The binder covers a lysine-rich patch of helix and loop, with a tryptophan at its heart, on a copper chaperone from Streptococcus. All structures and binding changes described here are predicted by computation rather than measured in a laboratory.

Target sequence: MEKTYHIDGLKCQGCADNVTKRFSELKKVNDVKVDLDKKEVRITGNPSKWSLKRALKGTNYELGAEI

Starting minibinder, 78 residues: SMARRLLRRAKRDRRMVKRLKRQGRIPRHLAEDLIHNLEDMIDELEEIIRKGRKIARALAREIAEFLDMVERIIRRAA

Co-folded model of the target and the binder:
């Protein structure tokens, strides 16, 4: 399953790499692709929104609406 | 243990949300999102219990807060 979300707070490639790493550590995530220019993240797998939001705790990044 | 208590709550809440979804008493997309979140929490709690780990206080608080919110939705829709 593939879902794309808006993600706020992405300012640079380092932020995108951090998000990629955090989401990739979740058991139900198979693949993560961050588009820095569009402020979007494409996730393959079946993670819950709660788990995605929790993976960003302590950061300035915020998971937005599913597209 | 705390993890087992939270697991029982999450499973009960999942059953209730599934019932409310079938009855049409809450919006379908909300029910599906809640069920997905609950299933993920159940999986996490079951792994913690299976590995014999103690649940971290921060995680337990976050799960309990989410379940409190779900239970408010259940009460309003009942």

On the target, Lys49, Trp50, Ser51 and Arg54 are helical, while Lys27, Lys28, Asn46, Pro47, Ser48 and Lys57 lie in loops. The binder meets them with its second and third helices. Each trial mutates the template, meaning the best binder so far.

## Trial 1: Positions 36 and 62

Problem: What happens when the starting design receives H36R in helix 2 and E62G in helix 3?

Solution: Computed binding drops sharply. In the template, His36 hydrogen-bonds to target Asn46, and Glu62 forms salt bridges with target Arg54 and Lys57. Glycine cannot make those bridges, but the mutant has no reliable placement, and neither mutation can be blamed alone.

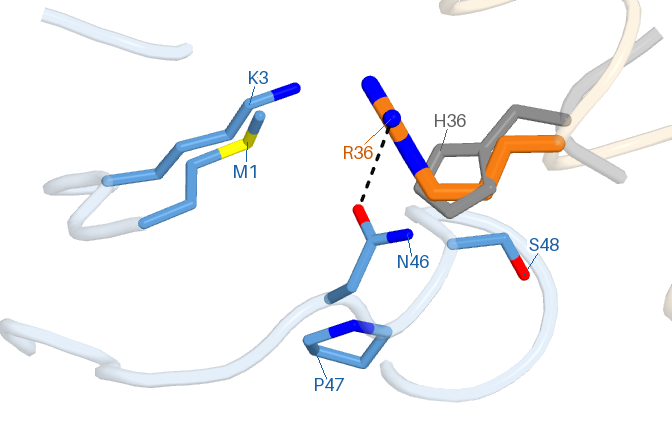
H36R, with the old side chain gray, the new one orange, and target residues including Asn46, Pro47 and Ser48 blue. Throughout, dashed lines are the polar contacts of just the one model drawn; the discussion ignores those that don't recur across predictions.

## Trial 2: Position 41

Problem: How does M41W, a larger hydrophobic side chain on helix 2, fare?

Solution: Computed binding goes down. The binder's flexible Met41 rests against target Trp50. A rigid indole may fit that space poorly, though the new complex is too uncertain to tell.

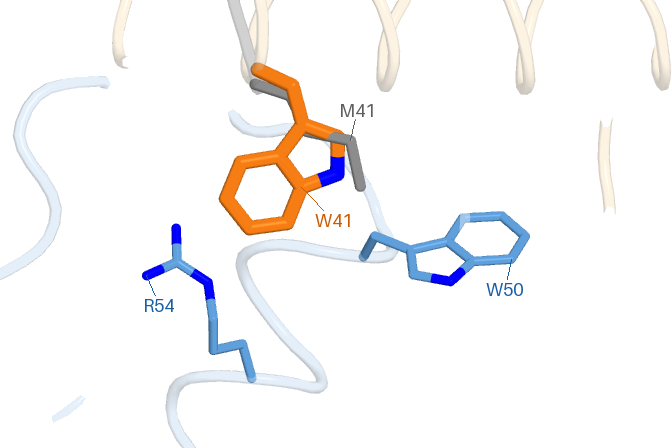
M41W with target Trp50 and Arg54.

## Trial 3: Position 44

Problem: What does trading an acid for an aromatic ring, E44Y, do in helix 2?

Solution: It sends computed binding far down. The binder's Glu44 has no consistent target partner here, and the mutant cannot be placed reliably, so contacts leave this loss unexplained.

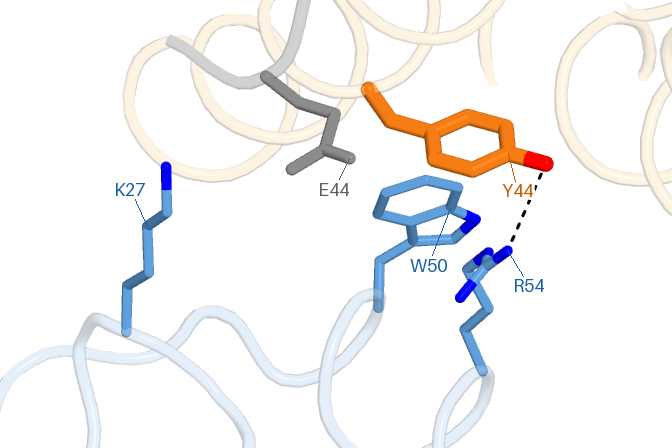
E44Y with target Lys27, Trp50 and Arg54.

## Trial 4: Position 37

Problem: What follows from shortening a polar side chain in helix 2 with N37S?

Solution: Computed binding goes up, and N37S joins the template. The binder's Asn37 lies against target Trp50 and hydrogen-bonds to the backbone of Lys49 and Trp50. Serine keeps only the bond to Trp50, while binder Asp33 and Glu62 gain packing against target Lys49 and Arg54, respectively. The smaller residue may let both helices settle closer.

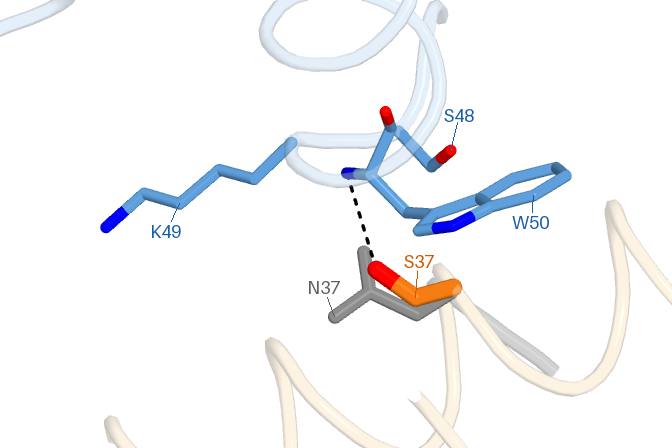
N37S with target Ser48, Lys49 and Trp50.

## Trial 5: Position 36

Problem: How does an amide compare with a ring in H36Q?

Solution: Computed binding falls steeply. Glutamine hydrogen-bonds to target Asn46 and the Pro47 backbone, but lacks histidine's packing against Asn46. Binder Asp43 also loses its bridge to target Lys28, and Glu62 its packing against Arg54. The ring's fit seems to matter more than added hydrogen bonds.

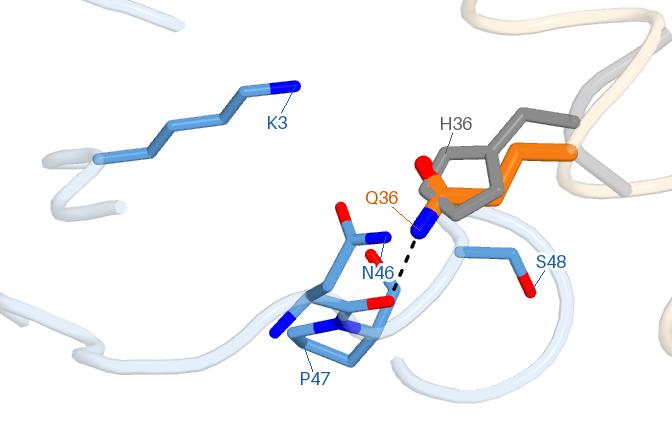
H36Q with target Asn46, Pro47 and Ser48.

## Trial 6: Positions 36 and 63

Problem: What if both contacting helices get a smaller residue, through H36S and I63V?

Solution: The pair lowers computed binding. In helix 3, Val63 still meets target Trp50 as isoleucine does. Binder Ser36, however, only grazes target Ser48 and gives up Asn46. That loss is the likelier cause, though the trial does not separate the mutations.

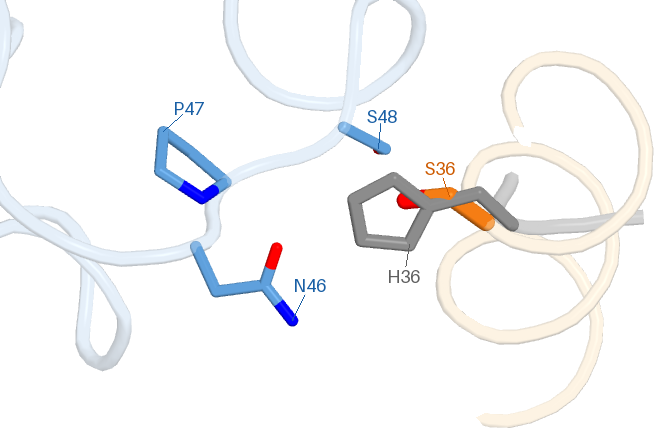
H36S with target Asn46, Pro47 and Ser48.

## Trial 7: Positions 47 and 59

Problem: E47Q removes a charge from helix 2, and L59E adds one to helix 3. What is the net effect?

Solution: Computed binding declines. Binder position 47 loses its salt bridge to target Lys27. Glu59 bridges to target Arg54, but sacrifices leucine's packing against Trp50 and Arg54, and binder Asp33 now sits near the like-charged target Glu66. The new bridge apparently cannot offset these costs.

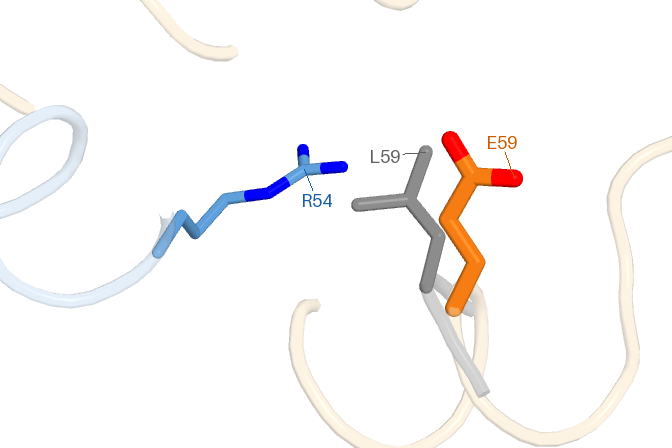
L59E with target Arg54, the old binder overlaid on the new pose.

## Trial 8: Positions 36 and 63

Problem: Where does H36M together with I63Y take the template?

Solution: Computed binding goes down a long way. Methionine cannot reproduce histidine's hydrogen bond to the target's Asn46 backbone, and tyrosine may crowd target Trp50 where isoleucine fits. Without a dependable model of the complex, both remain conjectures.

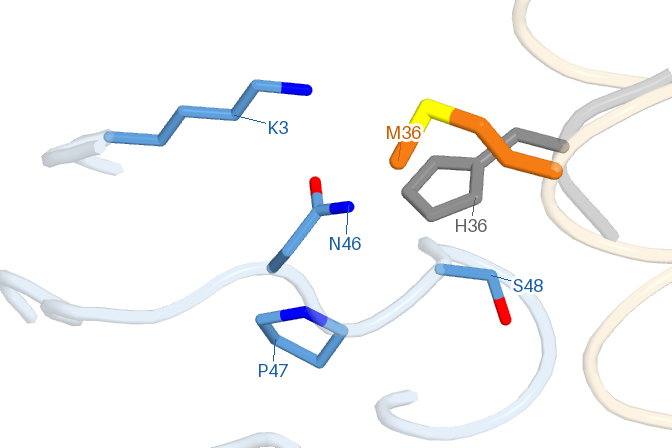
H36M with target Asn46, Pro47 and Ser48.

## Trial 9: Position 37

Problem: What difference does the extra methyl group of S37T make?

Solution: It brings computed binding down. Threonine leans on target Trp50 but loses serine's hydrogen bond to that backbone. Binder Asp40 and Glu44 also gain contact with Trp50, while Asp33 loses its bridge to target Lys49. The branched side chain probably shifts how helix 2 sits.

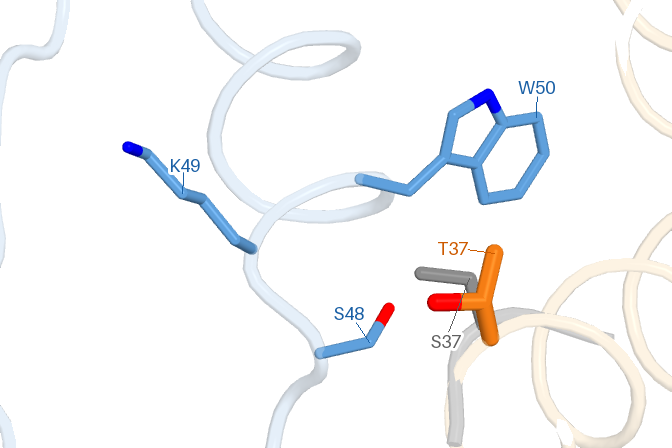
S37T with target Ser48, Lys49 and Trp50.

## Trial 10: Positions 36 and 37

Problem: How do neighbouring asparagines, H36N and S37N, perform?

Solution: Computed binding ends up lower. The hydrogen bonds to the target's Asn46 and Trp50 backbone survive, and binder Asn36 adds one to target Lys28. Yet packing against Asn46 disappears, as do the bridges from binder Asp33 and Asp43 to target Lys49 and Lys28. Keeping local hydrogen bonds seems insufficient when the surrounding charge pairs break.

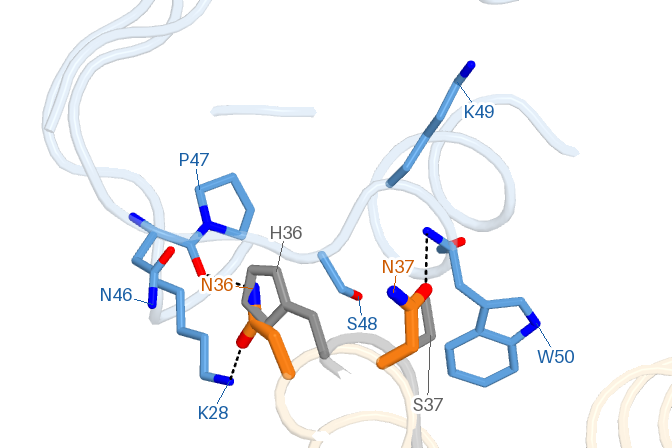
H36N and S37N with target Lys28, Asn46, Ser48 and Trp50.

## Trial 11: Positions 37 and 62

Problem: What comes of combining S37N with E62W?

Solution: A large fall in computed binding follows. S37N undoes the gain of trial 4, and tryptophan lacks the charge that pairs binder Glu62 with target Arg54 and Lys57. Both may contribute, but the mutant's own contacts are uncertain.

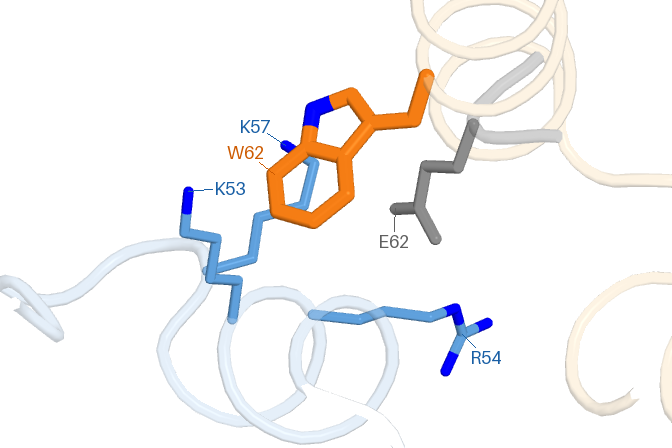
E62W with target Lys53, Arg54 and Lys57.

## Trial 12: Positions 41 and 59

Problem: How does the template respond to M41L and L59K?

Solution: Its computed binding goes down. Leu41 preserves methionine's contact with target Trp50, whereas Lys59 abandons leucine's contacts with target Trp50 and Arg54. A positive charge near this basic patch is plausibly unfavourable, although M41L may share the blame.

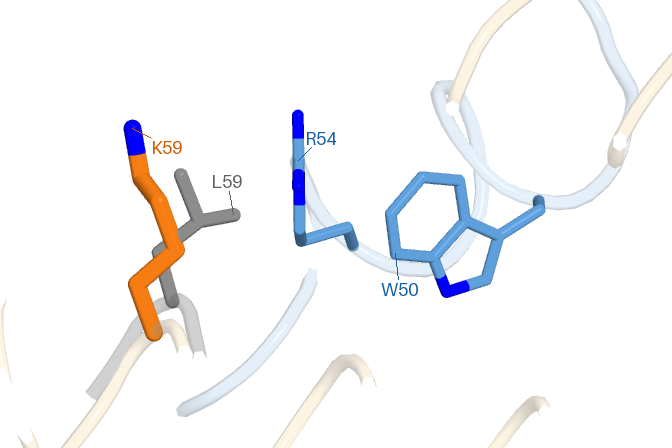
L59K with target Trp50 and Arg54.

## Trial 13: Positions 58 and 62

Problem: What do two aspartates in helix 3, A58D and E62D, bring?

Solution: Computed binding rises, and both enter the template. Binder Asp58 forms a salt bridge with target Arg54, where alanine has no lasting contact, and Asp62 keeps glutamate's bridges to Arg54 and Lys57. The added pairing may outweigh two apparent costs: binder Leu59 leaves target Trp50, and binder Arg61 approaches the positive target Lys57. Neither mutation is tested alone.

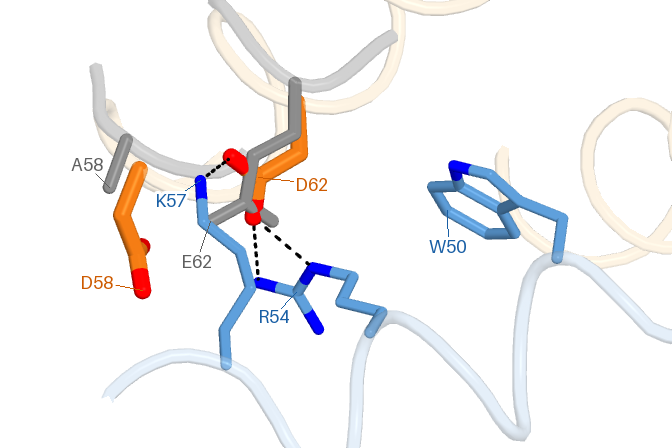
E62D and A58D with target Trp50, Arg54 and Lys57.

## Trial 14: Positions 59 and 62

Problem: What happens when helix 3 takes L59M and D62T?

Solution: Computed binding plunges. Met59 touches target Arg54 as leucine does, but Thr62 trades the bridges to target Arg54 and Lys57 for contact with Trp50. Binder Glu47 also loses its bridge to target Lys27. The missing negative charge is the leading suspect, consistent with trials 1 and 11, though each includes another mutation.

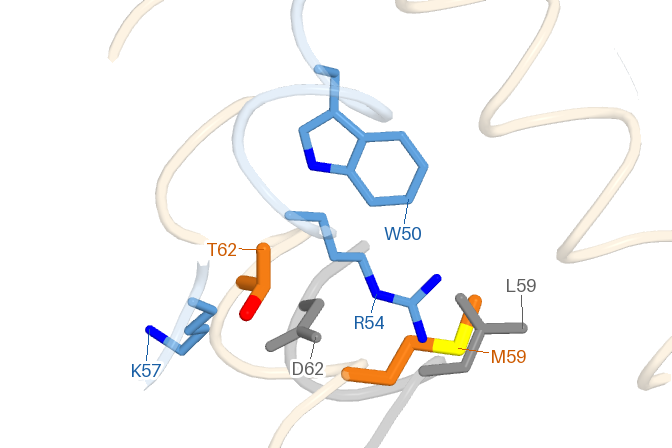
D62T and L59M with target Trp50, Arg54 and Lys57.

## Trial 15: Position 40

Problem: What does lengthening an acid in helix 2, D40E, do?

Solution: Computed binding stays about level, so the template keeps Asp40. Glutamate gives up aspartate's bridge to target Lys28, holds on to Ser48, and adds hydrogen bonds to Ser51 and the Ser48 backbone. The gains and losses appear to cancel.

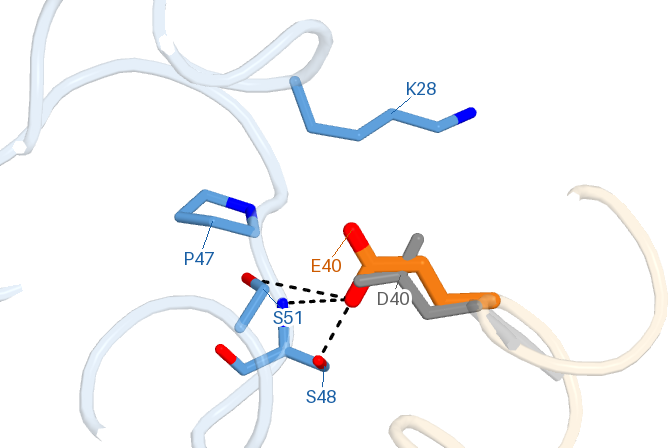
D40E with target Lys28, Ser48 and Ser51.

## Trial 16: Position 59

Problem: How does an aromatic ring in helix 3, L59F, compare?

Solution: Computed binding is essentially unchanged, and Leu59 stays. Phenylalanine retains leucine's contact with target Arg54 and also reaches Trp50, with no evident benefit from the extra packing.

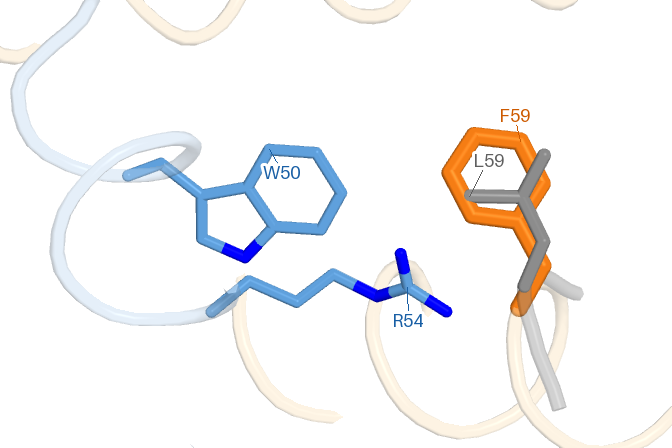
L59F with target Trp50 and Arg54.

## What this target wants

The best design carries N37S, A58D and E62D, and its computed binding is far above that of the start.

Final sequence: SMARRLLRRAKRDRRMVKRLKRQGRIPRHLAEDLIHSLEDMIDELEEIIRKGRKIARDLARDIAEFLDMVERIIRRAA

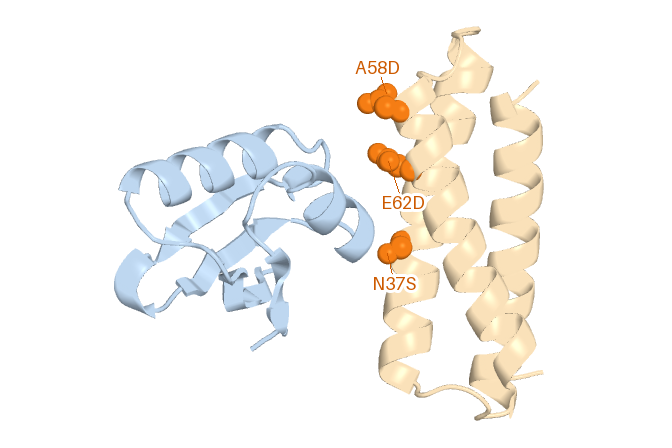
The final complex, with the target pale blue, the binder pale orange, and side chains that differ from the start as orange spheres.

The predictions favor a hydrophobic cradle for target Trp50, supplied by binder Met41, Ile63 and Phe66, surrounded by acids. On helix 2, Asp33 pairs with target Lys49, Asp40 and Asp43 with Lys28, and Glu44 and Glu47 with Lys27. On helix 3, Asp58 and Asp62 pair with target Arg54, and Asp62 also with Lys57. Against the target's backbone, the predictions favor histidine at binder position 36 and a small serine at 37. Position 40 accepts either acid, and 59 either leucine or phenylalanine.

They disfavor tryptophan at 41, tyrosine at 44, and threonine or asparagine at 37, and every design that replaces His36 fares worse. On the evidence of paired mutations only, they also argue against a charge at 59 and against removing the acid at 62.